# Nanobody substitutions against a HicB-like antitoxin

The target is a HicB-like antitoxin domain-containing protein from the Microgenomates group.

Target sequence: MKTSILRYNVIIRKENRTFIAYVPSLGISDFGKTLEEAKRHVREAITCHIEGLIKTATEVPPPDAEEYYISYAEIPVPAGIKFAF

Starting nanobody, numbered sequentially along the chain: QVQLQESGGGLVQAGGSLRLSCAASGTTSSIMLMGWYRQAPGKEREFVATIYSRGYIDYADSVKGRFTISRDNAKNTVYLQMNSLKPEDTAVYYCAVQPYTSWGNKYWGQGTQVTVSS

Folding the sequences together gives this model.
């Protein structure tokens, strides 16, 4: 049996003492009390999700691109604006 | 999609107690986290407490020991028991939830005012 490796990007944010991992291409999240725990939990969630798609003969989302960049932009605004959350 | 109904805010004297509630509806996915944030006038929204689906609880240092978060999974409801309230706890308190299938975003309630008089 041949094996392929699929890459899905994971974005992790810290909220207080907790790490929340998010997989944009699959729309799934998980969390951990450490960065490594969050990475492990979300890897398990990805695996479970993909195995489920295969078992139901559902198309598997393509792997993410090999080159991927995350950046930020800083926009000055008047003080006191209200945010839509 | 997800809708949040908050209740329990109000005016209370310092040293008093309040209990906030927030019921979530409109999701078919398990809710990964439910929590409370607050925003005082002129300040940024700050973390208060979050309870996760696996039972892990995280509190801001400023409320630890005074506030207790809990959830009722059958009702998809999160609670915040606030004891020993101080004037600096005065803020609008926002409920937030994130299902496991949420595309990275939290859903937010409308906020409930908590005012602690000295």
């Amino acid at each position: 049996m041949k094996t392929s490796i699929l890459r899905y990007n994971v974005i992790i944010r810290k909220e207080n003492r907790t790490f929340i991992a998010y997989v944009p291409s699959l729309g799934i999240s998980d969390f951990g009390k450490t960065l490594e725990e969050a990475k492990r939990h979300v890897r398990e969630a990805i695996t479970c999700h993909i195995e489920g798609l295969i078992k139901t003969a559902t198309e598997v989302p393509p792997p993410d691109a090999e080159e991927y960049y995350i950046s930020y932009a800083e926009i000055p605004v008047p003080a006191g604006i209200k945010f839509a959350f | 999609q997800v809708q949040l109904q908050e209740s329990g805010g109000g005016l209370v004297q310092a040293g008093g107690s309040l209990r906030l509630s927030c019921a979530a509806s409109g999701t078919t996915s398990s809710i990964m986290l439910m929590g409370w944030y607050r925003q005082a006038p002129g300040k940024e929204r700050e973390f208060v407490a979050t309870i996760y689906s696996r039972g892990y609880i995280d509190y801001a240092d400023s409320v630890k020991g005074r506030f207790t978060i809990s959830r009722d999974n059958a009702k998809n409801t999160v609670y915040l028991q606030m004891n020993s309230l101080k004037p600096e706890d005065t803020a609008v308190y926002y409920c937030a939830v994130q299902p496991y299938t949420s595309w990275g975003n939290k859903y937010w309630g409308q906020g409930t005012q908590v005012t602690v008089s000295s």

All structures and effects described here come from computational models assessed at the interface, and none is measured.

## CDR1 and CDR3 against the target's strands

The first variant carries M32Q in CDR1, where the methionine lies against target strand residues S29, D30 and F31. Predicted binding is greatly reduced, and the starting design remains the parent sequence. The variant cannot be placed reliably on the target, so its contacts are unknown. Glutamine is about as long as methionine, which suggests that the difficulty is its polar amide beside the ring of F31.

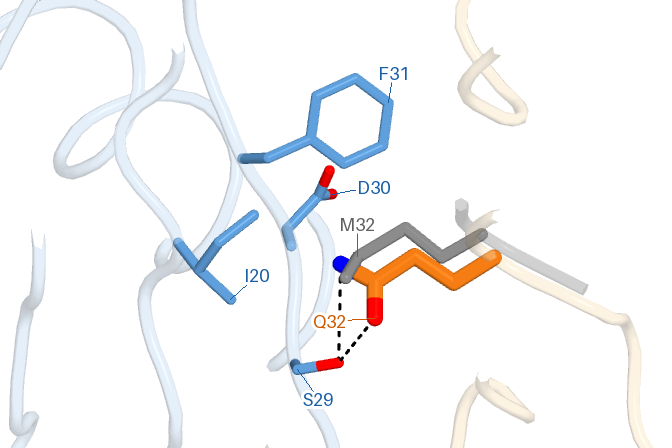
M32Q with target residues I20, S29, D30 and F31, showing the old side chain in gray, the new one in orange and the target's residues in blue. Throughout, dashed lines are the polar contacts of just the one model drawn; the description keeps to bonds found in a majority of the models.

L33V shortens the next CDR1 residue, a leucine that only grazes target I20. The substitution is predicted to be strongly deleterious and is not kept. No dependable model of the complex results. So light a contact does not explain the loss, but a β-branched residue may alter how the loop sits.

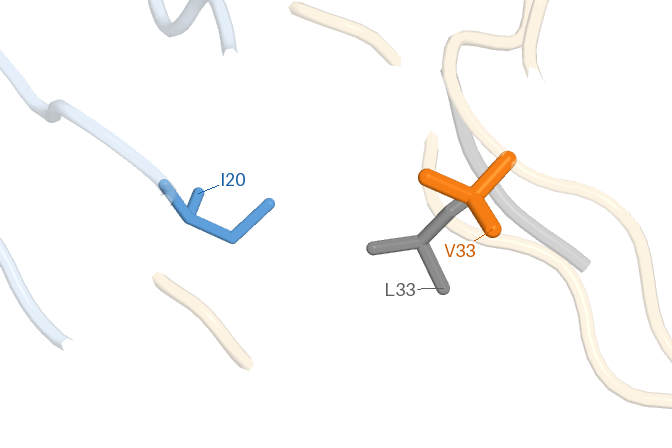
L33V beside target I20.

In CDR3, G104Q adds a side chain to a glycine whose backbone hydrogen-bonds to target R13. Predicted binding is reduced, and the glycine stays. Q104 rests against R13, but the backbone bond is gone. Contacts also shift elsewhere: binder M32 trades target S29 for I20, and binder D58 loses its hold on N16, while binder Y100 gains a backbone bond to S29 and W103 reaches I11. Making room for the glutamine probably displaces the loop, at a cost that the new contacts do not repay.

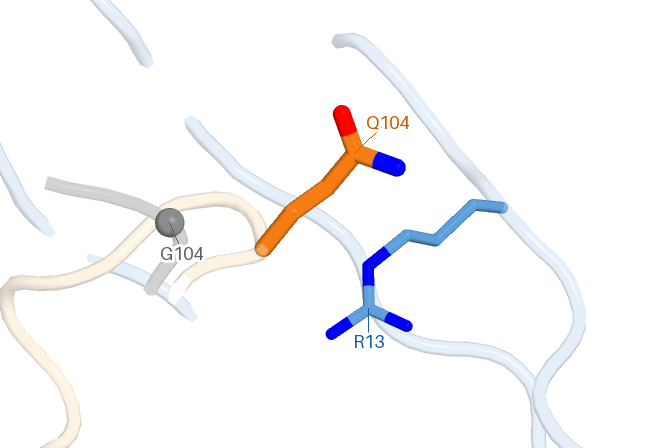
G104Q at target R13, with the old binder laid onto the new pose.

S102A removes the hydroxyl from a CDR3 serine that is in marginal contact with target G27 and S29. This is predicted to be deleterious, so the parent sequence stands. The variant's placement is too uncertain to read contacts from. The hydroxyl may help support the loop's shape, although the contacts give no direct explanation.

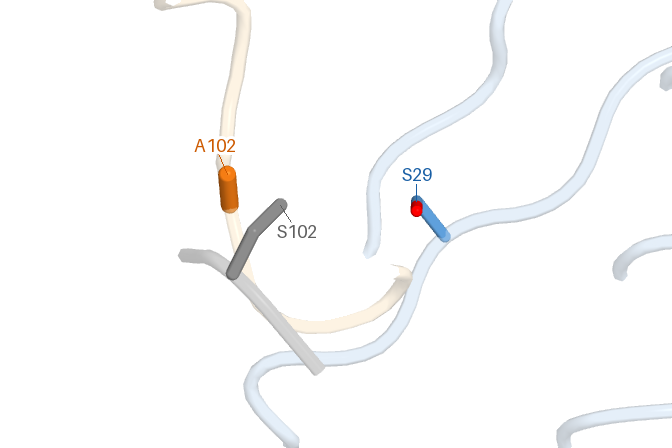
S102A next to target S29.

Back in CDR1, L33P puts proline in place of the leucine that brushes target I20. Predicted binding falls sharply, and the variant is dropped. It has no convincing bound arrangement. Proline and valine both restrict the backbone more than leucine and have less reach, so either loop geometry or side-chain fit could account for the two results.

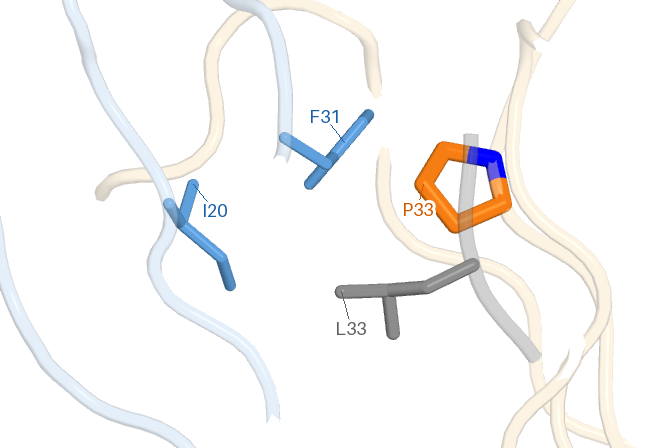
L33P with target I20 and F31.

## CDR2 at the N16–T18 turn and F31

D58N removes the charge from a well-connected CDR2 residue. The aspartate hydrogen-bonds to target N16, T18 and the backbone of R17, sits against N16, and forms a salt bridge with R17. The change is predicted to be highly deleterious, and D58 is retained. No reliable complex emerges. Asparagine has nearly the same shape, so the likely cause is the loss of the negative charge, along with the exchange of a hydrogen-bond acceptor for a donor.

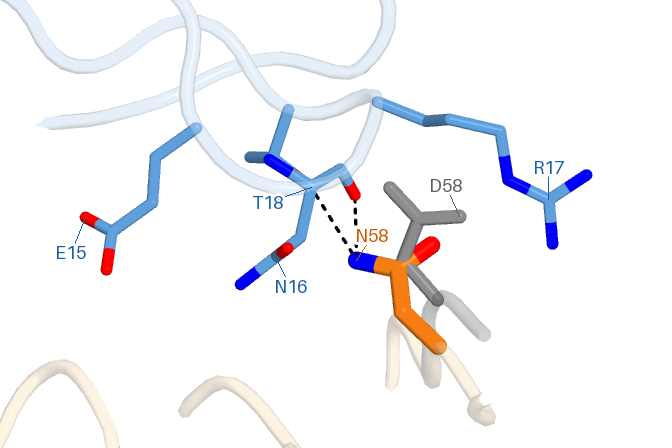
D58N among target residues E15, N16, R17 and T18.

Y52F takes the hydroxyl off a CDR2 tyrosine that lies against target T18 and F31. Predicted binding is essentially unchanged, and the parent sequence keeps its tyrosine. F52 holds both contacts and also meets I20, while binder R54 loses its packing against target H41. The aromatic ring appears to be the useful part of this residue.

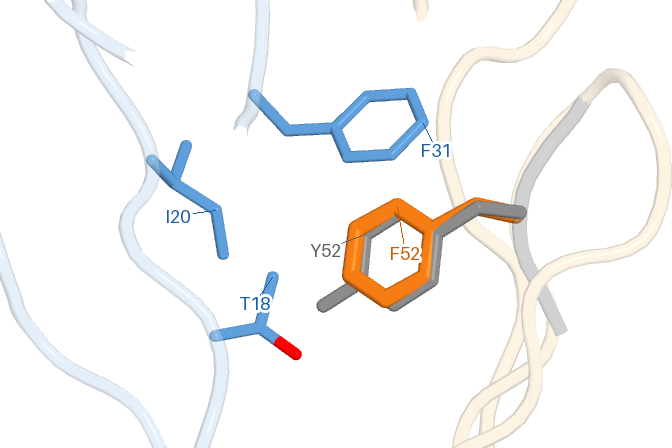
Y52F against target T18, I20 and F31.

## CDR3 beside G27

S102G removes the side chain of the serine that skims target G27 and S29. Predicted binding is improved, and this variant becomes the parent sequence. G102 forms a backbone-to-backbone hydrogen bond with G27, although packing is lost between binder W103 and target Y22, and between binder R54 and target H41. Glycine can approach closely and adopt backbone angles that are unfavorable for serine and alanine. That would explain why it helps where alanine, which also lacks the hydroxyl, does not.

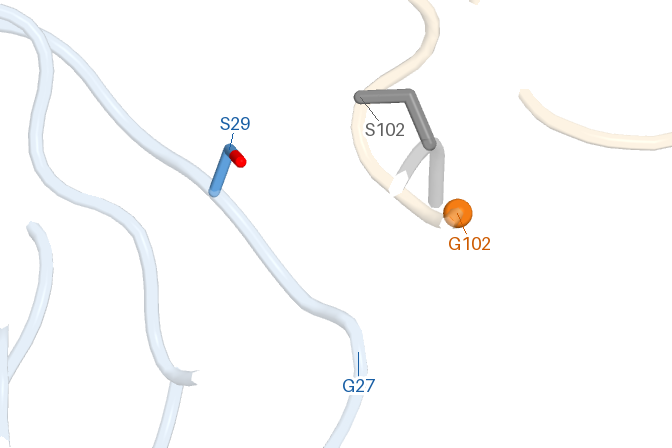
S102G alongside target G27 and S29.

## CDR2 near D30 and R17

R54T replaces a CDR2 arginine that, in the new parent sequence, forms a salt bridge with target D30 and leans on F31. A large reduction in binding is predicted, and the substitution is set aside. The model finds no trustworthy position for this variant. A short, neutral threonine cannot replace the salt bridge, on which this parent sequence may depend.

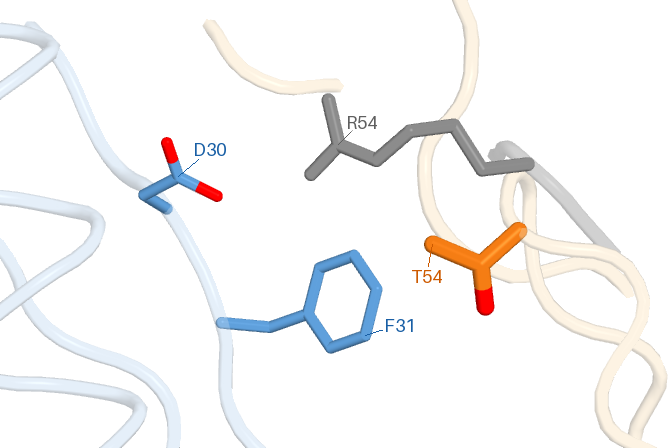
R54T with target D30 and F31.

Y59D changes a CDR2 tyrosine whose backbone at this stage hydrogen-bonds to target N16 and R17. The substitution is predicted to be beneficial and is carried forward with S102G. D59 keeps only the backbone bond to R17, and the gains appear at other residues. Binder Y56 now hydrogen-bonds to target T18, binder D58 bonds to the T18 backbone, and binder K106 settles against target E15. The effect therefore seems indirect, perhaps through better seating of CDR2. Extra negative charge in the neighborhood of R17 may also help, though D59 forms no salt bridge.

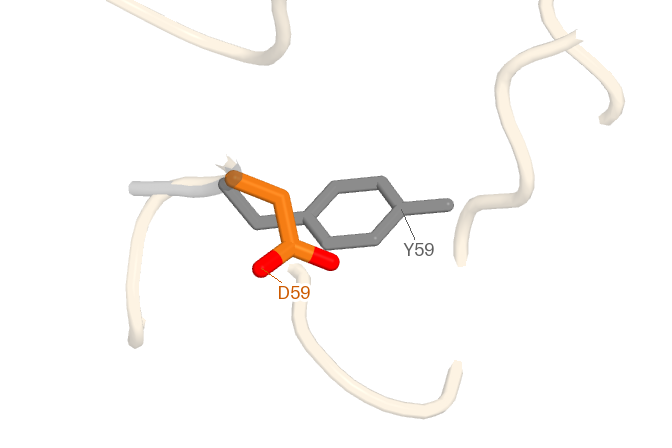
Y59D, with no target residue close enough to be drawn.

R54T is now made in the Y59D/S102G parent sequence, where the arginine has no consistent contact with the target. Here it is predicted to be neutral, and it is not adopted. T54 rests on target F31, and the backbone of binder D59 gains a hydrogen bond to target N16. The contrast with the earlier R54T variant suggests that the arginine matters while it pairs with D30, and becomes dispensable once CDR2 is better supported around T18. The cost of a substitution can thus depend on the rest of the sequence.

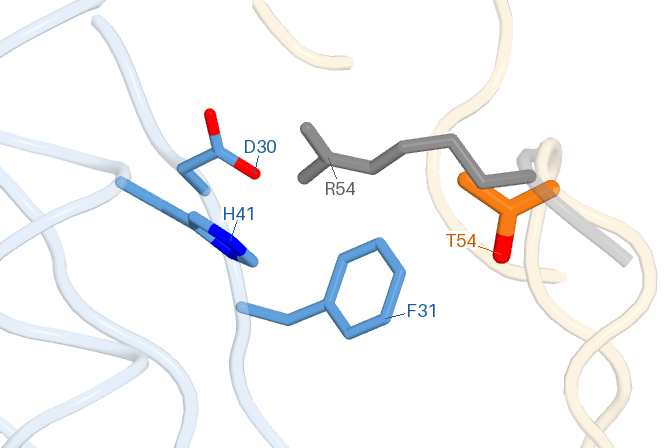
R54T with target D30, F31 and H41.

## Around Y22 and the R13–T18 segment

W103I exchanges a CDR3 tryptophan, whose backbone hydrogen-bonds to target Y22, for a smaller aliphatic residue. Predicted binding stays about the same, and the parent sequence is kept. I103 makes only glancing contact with Y22. The tryptophan no longer packs against Y22 after S102G, so its ring probably has little left to contribute.

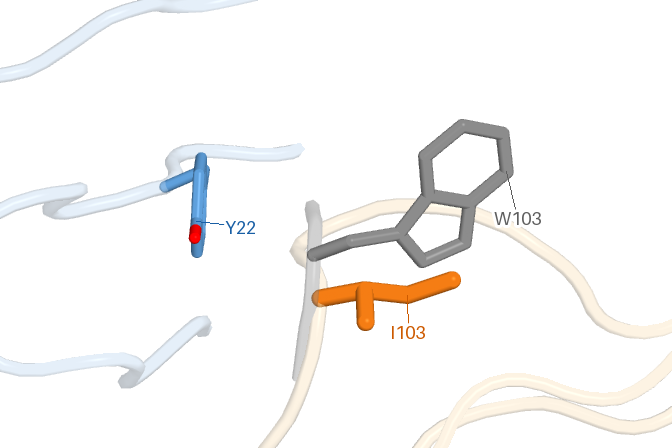
W103I near target Y22.

D58N is also made in the current parent sequence. By now the aspartate hydrogen-bonds to target N16 and T18 and to the backbones of R17 and T18, lies against N16 and R17, and keeps its salt bridge with R17. Predicted binding is severely reduced, and the variant is discarded. Its bound position again cannot be established. Unlike R54, this residue seems necessary in both backgrounds, and the neighboring D59 apparently cannot stand in for it.

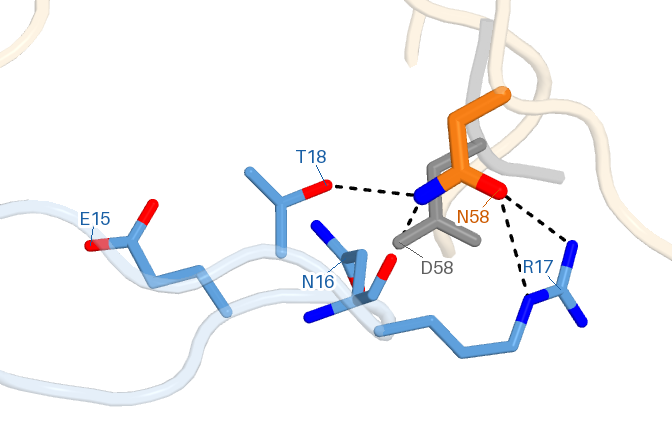
D58N with target E15, N16, R17 and T18.

N105D puts a negative charge on a CDR3 residue that only just reaches target R13. The predicted effect is neutral, so N105 stays. D105 forms a salt bridge with R13 but also lies near the negatively charged target E15. The attraction and repulsion plausibly cancel.

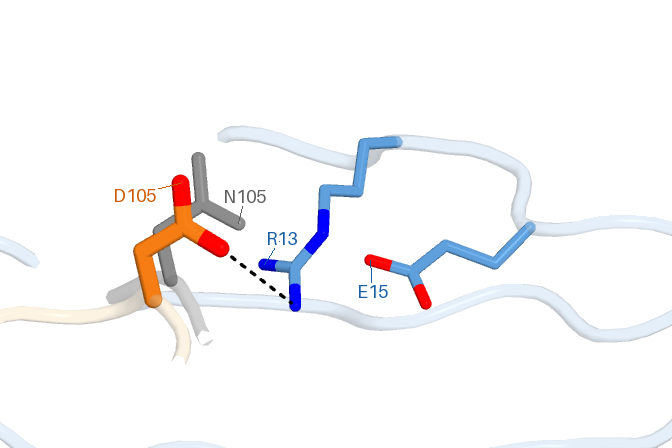
N105D with target R13 and E15.

D58H places an imidazole ring where the aspartate makes its hydrogen bonds and salt bridge to the target's N16–T18 turn. It is predicted to be strongly deleterious and goes no further. No well-defined complex is obtained. Histidine is bulkier and mostly uncharged, but since the similarly sized asparagine also fares badly, the missing carboxylate is the simplest common explanation.

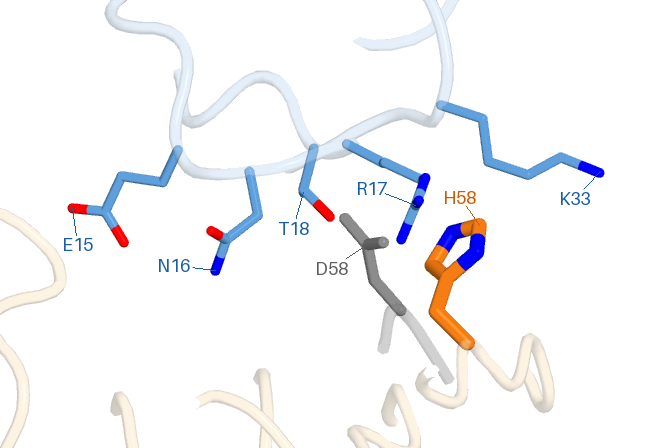
D58H with target E15, N16, R17, T18 and K33.

## Along the S29–F31 strand

S53Y introduces a large aromatic side chain at a CDR2 serine in faint contact with target F31. Predicted binding is reduced, leaving the parent sequence in place. The tyrosine engages F31 no more than the serine does. Binder D59 gains a salt bridge with target R17, while binder K106 loses its packing against target E15. These changes do not clearly explain the outcome, though the added bulk may disturb CDR2.

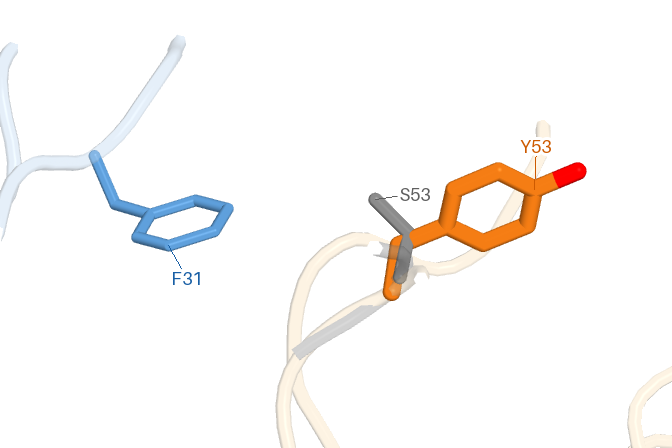
S53Y beside target F31.

Y100H alters a CDR3 tyrosine that pairs backbone to backbone with target S29 and rests against D30. The substitution is predicted to be deleterious and is not carried forward. H100 preserves both contacts and adds a hydrogen bond to the S29 backbone. However, binder Y56 loses its bond to target T18, and binder K106 no longer packs against target E15. The smaller, more polar ring may shift the nanobody enough to outweigh the local gain.

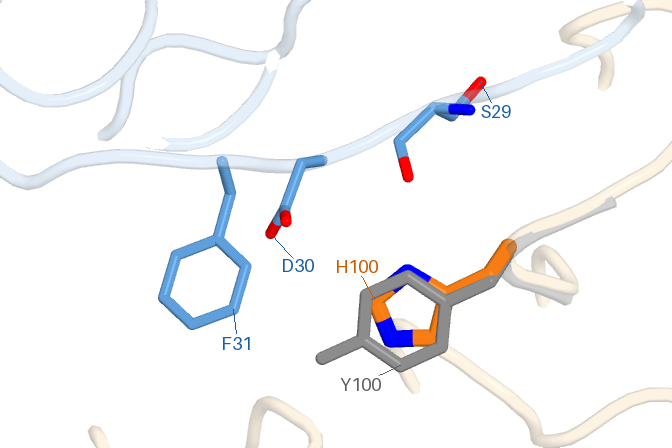
Y100H with target S29, D30 and F31.

## The interface as a whole

The best design is Y59D/S102G. Its predicted binding is greatly improved over the starting nanobody, and its interface is modelled with moderate confidence.

Final sequence: QVQLQESGGGLVQAGGSLRLSCAASGTTSSIMLMGWYRQAPGKEREFVATIYSRGYIDDADSVKGRFTISRDNAKNTVYLQMNSLKPEDTAVYYCAVQPYTGWGNKYWGQGTQVTVSS

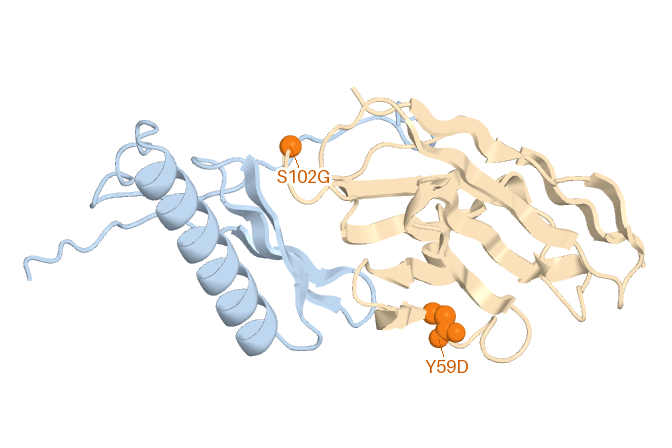
The final complex, with the target in pale blue, the binder in pale orange and the substituted positions of Y59D/S102G as orange spheres.

The predictions favor an aspartate at binder position 58 to anchor the target's N16–T18 turn, with Y56, D61 and the backbone of residue 59 adding nearby contacts. Aspartate is also preferred to tyrosine at 59, apparently for indirect reasons. Around target I20 and F31, they favor the nonpolar M32 and L33, accept either tyrosine or phenylalanine at 52, and prefer serine to tyrosine at 53.

In CDR3, the models favor a loop that can hydrogen-bond through its backbone, with tyrosine at 100 facing target S29, glycine at 102 facing G27 and glycine at 104 facing R13. Position 103 tolerates isoleucine, and position 54 tolerates threonine only in the background where its arginine is already disengaged.

The changes to avoid, according to these predictions, are removing the carboxylate at 58, a polar amide at 32, valine or proline at 33, histidine at 100, and adding side chains at 102 or 104. A negative charge at 105 brings no predicted gain, probably because target R13 has E15 close beside it.